The binder covered a mostly helical surface on the HTH rpiR-type domain of the bifunctional protein glk from Burkholderia pseudomallei. Exposed prolines offered nonpolar patches, a short loop offered hydrogen-bonding groups, and several arginines supplied positive charge. The binder was a helical minibinder of 82 residues.

Target sequence: SAVFERIRQMRDALTPAERRVADLALNHPRSIINDPIVDIARKADVSQPTVIRFCRSLGCQGLSDFKLKLATGLTGT

Starting binder sequence: SHLQAFKDQLKYMKEQGVSEATYNIVKTIKDEIVLDLGEDDEDAKVVAALEAIREETQLLVDLDPGSAVYQEGLAVVSGLLQ

Structure prediction before any mutation:
């Protein structure tokens, strides 16, 4: 839940392209956890580099770190 | 302008028969720059967006150095900045 709240709090400060990734993460977090970067980018209609930029905007090192944080958030505590 | 050079580069890539994957990633980068800048697309802002994309594409190349798609995408973006 901490990662989801951070996404919600920063959403309006993101670029429109980054916001597409944010919305995919909020609406379909398991899609991000389970999909390779190319499918995440396709579903969000952004480039793969933009997926990386979004993750780093959250303070994550990259996509793998972000997936771990999302998975932790879905399991709760 | 850098945006016009980007559009010209995509046309050239299509004419040269580059792989669909390489064409699509470069086209998607162009489309998202247009989306992000909207009406505020002065050239300095396009350059700044390309510089950010180059850095992020470099990270992808570093994570997957065997990807021809990421290497070719990096080369295109880097060339547009020169």
């Amino acid at each position: 839940s901490a990662v989801f709240e951070r996404i919600r709090q920063m959403r309006d400060a993101l670029t429109p392209a980054e916001r597409r990734v944010a919305d995919l993460a909020l609406n379909h977090p398991r899609s991000i956890i389970n999909d390779p970067i190319v499918d995440i980018a396709r579903k969000a209609d952004v480039s793969q580099p933009t997926v990386i930029r979004f993750c780093r905007s959250l303070g994550c090192q990259g996509l793998s770190d972000f997936k771990l944080k999302l998975a932790t958030g879905l399991t709760g505590t | 302008s850098h945006l016009q050079a980007f559009k010209d580069q995509l046309k050239y890539m299509k004419e040269q028969g580059v792989s669909e994957a390489t064409y699509n990633i470069v086209k998607t980068i162009k489309d998202e720059i247009v989306l992000d800048l909207g009406e505020d697309d002065e050239d300095a802002k396009v350059v700044a967006a390309l510089e950010a994309i180059r850095e992020e594409t470099q990270l992808l190349v570093d994570l997957d150095p065997g990807s021809a798609v990421y290497q070719e995408g990096l080369a295109v973006v880097s060339g547009l900045l020169q």

All structures and effects on binding came from a computational model's assessment of the interface, and none was measured. Binder helix 2 ran from target Q48 past S47 to P16 and R20, while helix 3 lay along target P49, I52, R53 and R56. Each variant carried one substitution and was compared with the parent sequence, meaning the best design up to that point.

With L to I at position 59, in binder helix 3, predicted binding was stronger. Leucine had rested against target R56 alone, whereas isoleucine also reached I52. Branching closer to the backbone probably placed nonpolar surface nearer that residue. Binder E32 also gained packing against target A17, V46 and S47. This variant became the parent sequence.

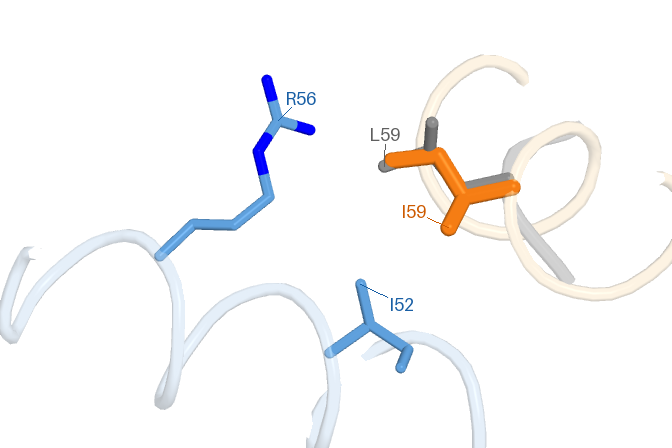
L to I at position 59 beside target I52 and R56, with the old side chain gray, the new one orange and target residues blue. The close-ups each come from a single predicted structure, whose polar contacts are dashed; the text follows the consensus of the predictions, so the two can differ.

E to D at position 32, in helix 2, was expected to enhance affinity greatly. Both acids touched target A17, V46 and S47, and both hydrogen-bonded to S47, its backbone and T50, so their own contacts did not explain the gain. The shorter side chain may have let the helix settle closer, since binder I29 now met target P49 and binder L35 reached target A17. The substitution was carried forward.

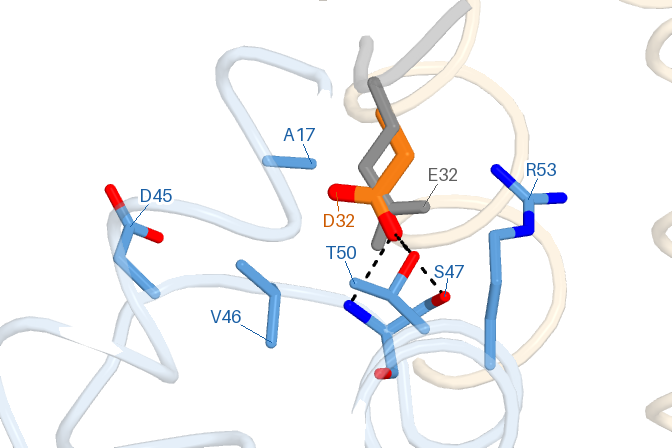
E to D at position 32, with target A17, V46, S47 and T50.

L to V at position 60, in helix 3, made predicted binding much weaker. Leucine had spanned target Q48, P49 and I52, but valine fell short of I52. Binder Y70, in helix 4, also lost a hydrogen bond to target Q48. This patch seemed to need reach as well as hydrophobicity, and leucine stayed.

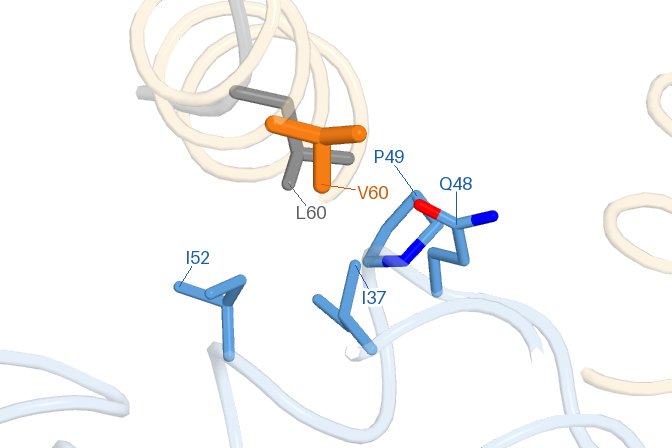
L to V at position 60, with target I37, Q48, P49 and I52.

A to G at position 52, in helix 3, was predicted to be harmless. Alanine had only grazed target R53, and glycine made no consistent contact, so the methyl group probably contributed little to the interface. With nothing gained, the parent sequence was retained.

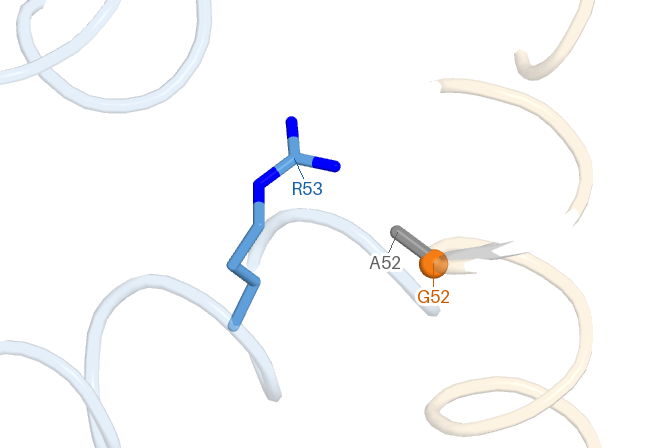
A to G at position 52, near target R53.

L to D at position 35, in helix 2, was expected to reduce affinity. Leucine had covered target P16, A17 and R20. Aspartate exchanged that packing for a salt bridge to R20, which also paired with binder D32. Exposed charge pairs compete with water and apparently could not repay the lost nonpolar contact, so the substitution was dropped.

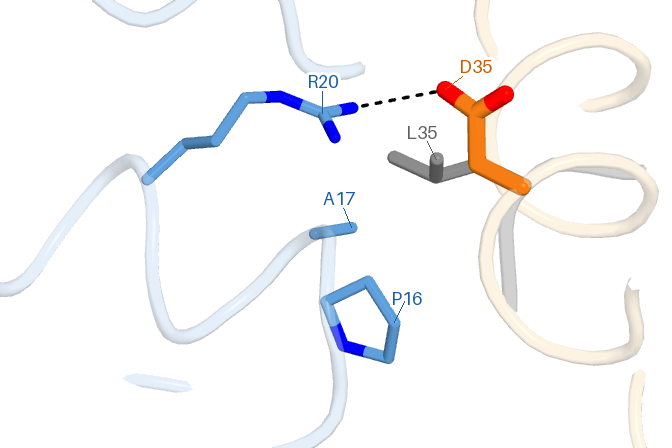
L to D at position 35, facing target P16, A17 and R20.

I to D at position 53, in helix 3, left predicted binding about the same. The side chain gave up contact with target P49 and formed a salt bridge with target R53, while binder D36 lost its bridge to that arginine. Binder E56 gained one with target R56. Gains and losses plausibly cancelled, and isoleucine was kept.

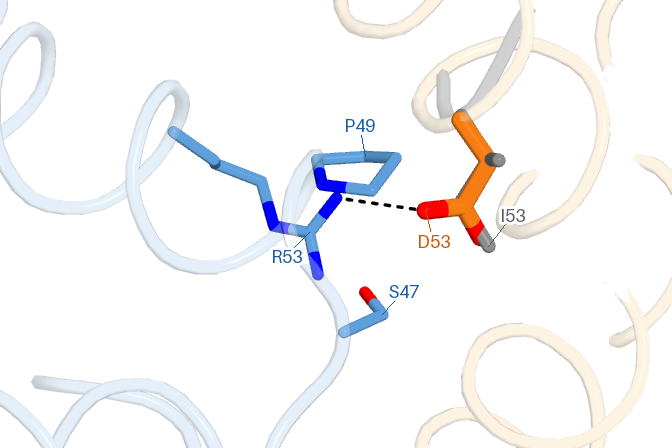
I to D at position 53, with target S47, P49 and R53.

L to H at position 35 was predicted to be harmful. The more polar histidine only brushed target P16 and R20, where leucine had sat against both and against A17. Binder D36 also lost its contacts with target T15 and R53. As with aspartate, poor coverage of the patch was a likely cause, and the variant was set aside.

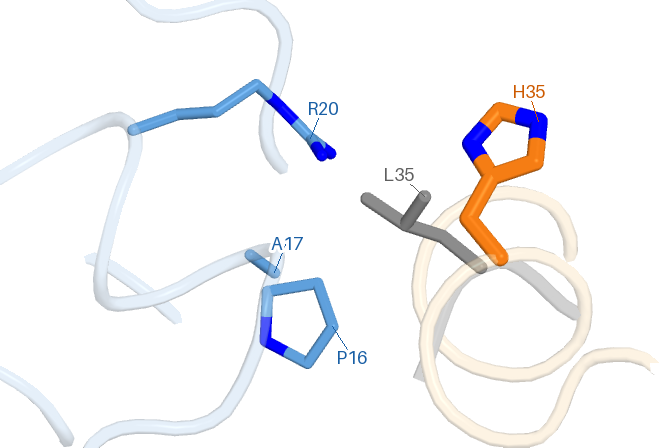
L to H at position 35, facing target P16, A17 and R20.

For I to E at position 53, predicted binding was weaker. Like aspartate, glutamate traded packing on target P49 for a salt bridge to R53. This time, however, binder D36 and E56 both lost their bridges to that arginine, and binder E55 lost its bridge to target R56. The longer acid may have disturbed its charged neighbours more, and it was not adopted.

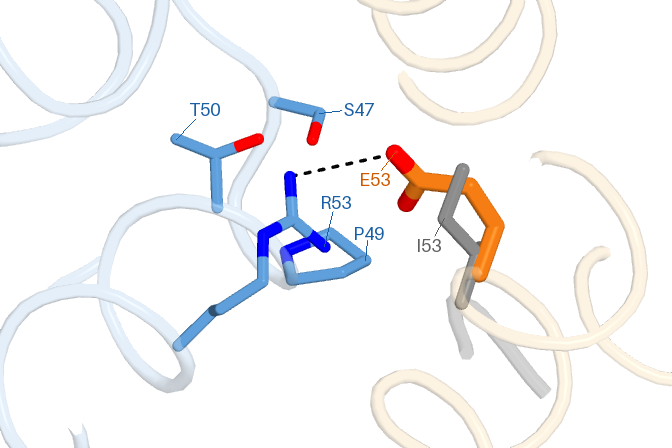
I to E at position 53, with target S47, P49, T50 and R53.

A to E at position 52 had no clear effect on predicted affinity. A glancing contact with target R53 became a salt bridge, while binder I53 slipped off target P49. Another acid probably added little beside an arginine that already had partners. Alanine remained.

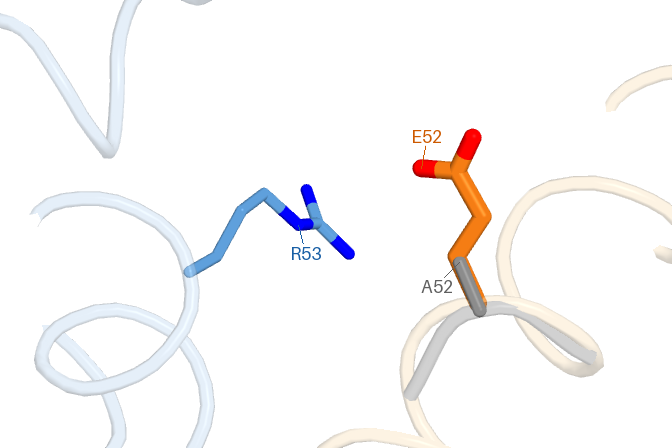
A to E at position 52, near target R53.

L to Y at position 35 was predicted to be harmless. Tyrosine preserved the packing against target P16, A17 and R20, suggesting that its flat ring could stand in for leucine. Binder D36 lost its hold on target T15 without an evident net cost. The parent sequence was unchanged.

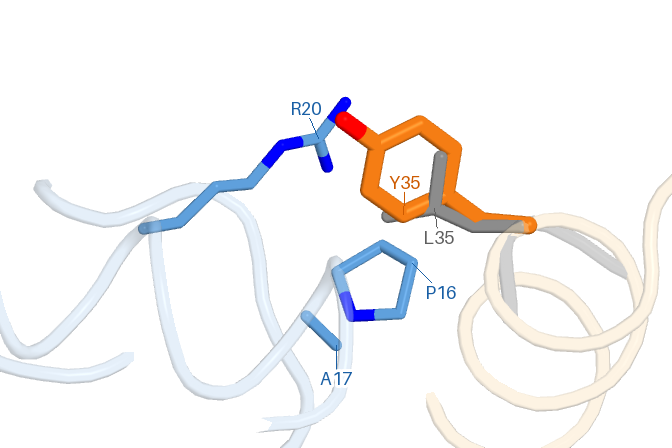
L to Y at position 35, facing target P16, A17 and R20.

After T to A at position 28, in helix 2, predicted binding was essentially unchanged. Alanine lay against target S47 as threonine had, so the hydroxyl and extra bulk appeared dispensable. The substitution was not carried forward.

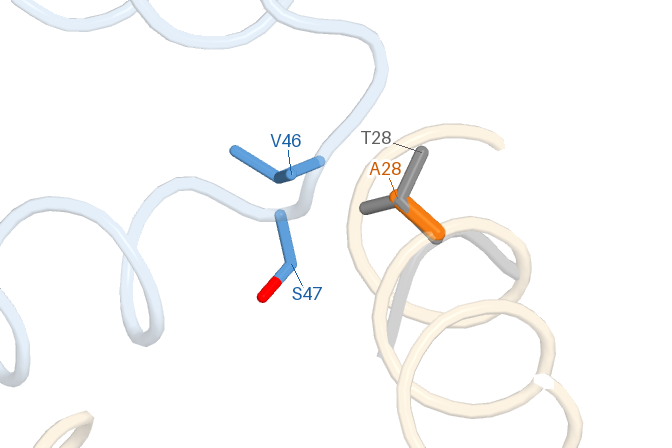
T to A at position 28, beside target V46 and S47.

E to D at position 56, in helix 3, was expected to leave affinity about the same. Aspartate still touched target P49 and R53, but it missed I52 and switched its salt bridge from target R53 to R56. Having two arginines within reach may have made the acid's length less important. Glutamate stayed.

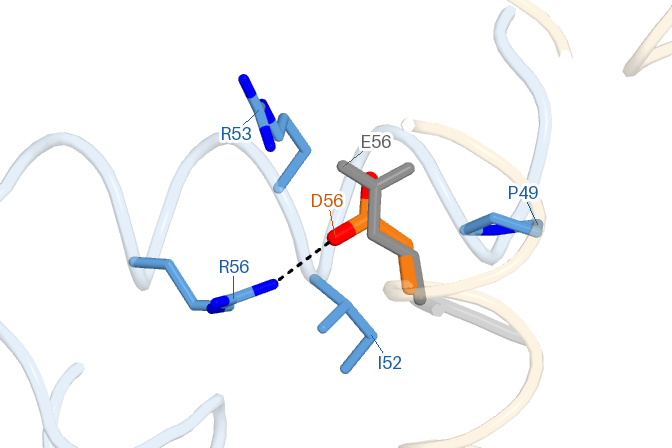
E to D at position 56, with target P49, I52, R53 and R56.

A to W at position 49, in helix 3, was predicted to be harmful. Tryptophan leaned on target R53, which alanine had scarcely reached, but binder D36 lost its bridge to R53 and its contact with target P16. The bulky ring may have crowded the arginine, although the contacts did not establish this. The variant was discarded.

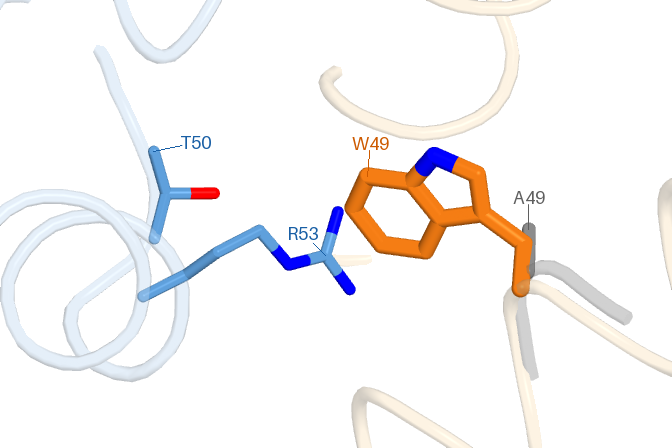
A to W at position 49, near target T50 and R53.

L to W at position 35 gave weaker predicted binding. Tryptophan still covered target P16, A17 and R20, while binder D36 parted from target T15. Tyrosine had done the same without penalty, so these contacts did not explain the difference. Perhaps the larger ring fitted less comfortably. Leucine was retained.

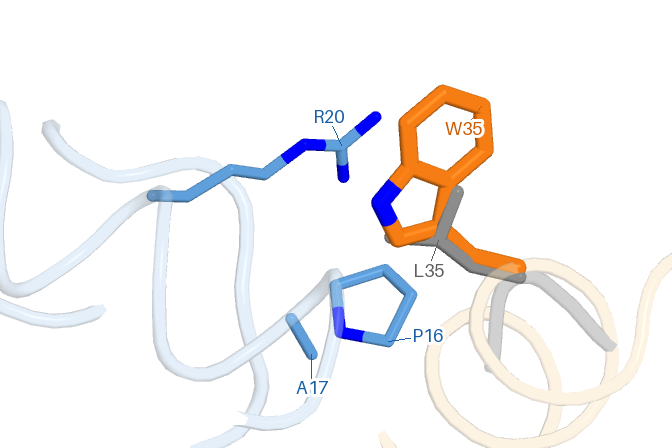
L to W at position 35, facing target P16, A17 and R20.

I to F at position 25, in helix 2, was predicted to be slightly helpful. Isoleucine had only skimmed target Q48 in the parent sequence, whereas phenylalanine lay against both Q48 and P49. Aromatic rings often pack well on proline, which may have outweighed binder D36 losing contact with target P16 and R53. This variant became the parent sequence.

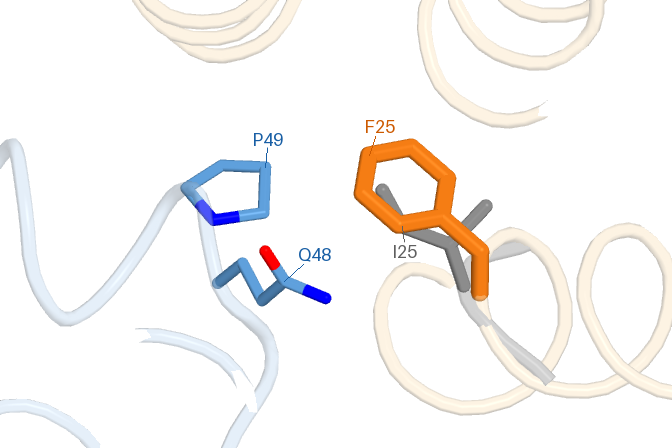
I to F at position 25, beside target Q48 and P49.

D to L at position 36, in helix 2, was expected to reduce affinity. Leucine still touched target T15 but could not reproduce aspartate's hydrogen bonds to T15 and the backbone of A17. Backbone amides at the start of a helix lack partners within it, which probably made an acceptor valuable here. Aspartate was kept.

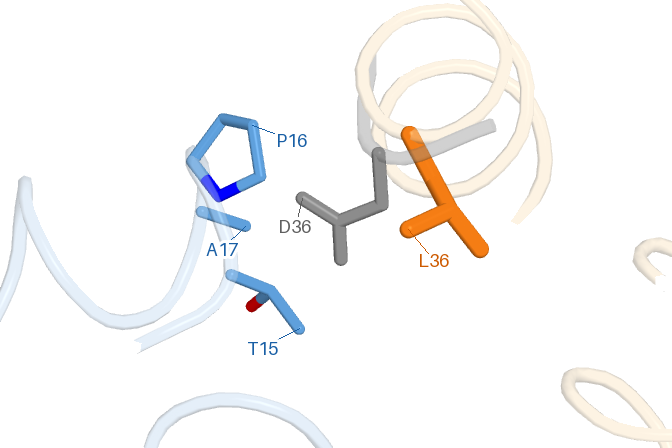
D to L at position 36, with target T15, P16 and A17.

The best design combined L to I at position 59, E to D at position 32 and I to F at position 25. Its interface was modelled with confidence, and its predicted binding was much stronger than that of the starting sequence.

Final binder sequence: SHLQAFKDQLKYMKEQGVSEATYNFVKTIKDDIVLDLGEDDEDAKVVAALEAIREETQILVDLDPGSAVYQEGLAVVSGLLQ

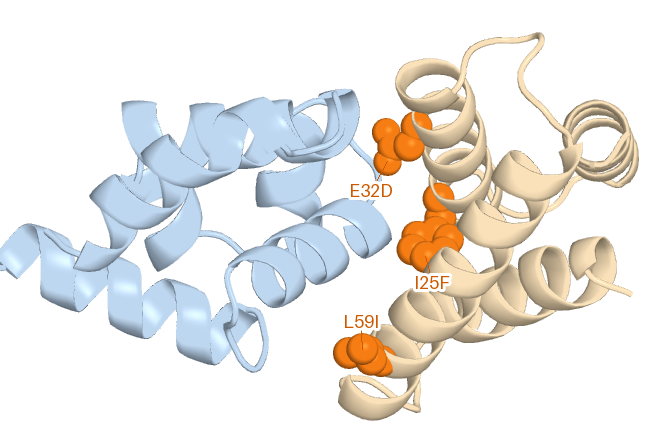
The final complex, with the target pale blue, the binder pale orange and the side chains that differ from the start as orange spheres.

Against this target, the predictions favored two short acids on binder helix 2: D32 to hydrogen-bond with target S47 and T50, and D36 to do so with target T15 and the A17 backbone. Around these they favored nonpolar side chains of suitable reach. Binder L60 spanned target Q48, P49 and I52, binder I59 met target I52 and R56, and phenylalanine at position 25 added a little over target Q48 and P49. Position 35 did best with leucine or tyrosine across target P16, A17 and R20. Position 56 accepted either acid, and positions 28 and 52 tolerated the substitutions tried.

The predictions argued against lengthening the acid at binder position 32, shortening position 60 to valine, or removing the hydrogen bonds at position 36. They also disfavored aspartate, histidine or tryptophan at position 35, tryptophan at position 49 and glutamate at position 53. Although the target's arginines readily paired with added acids, none of those additions strengthened predicted binding.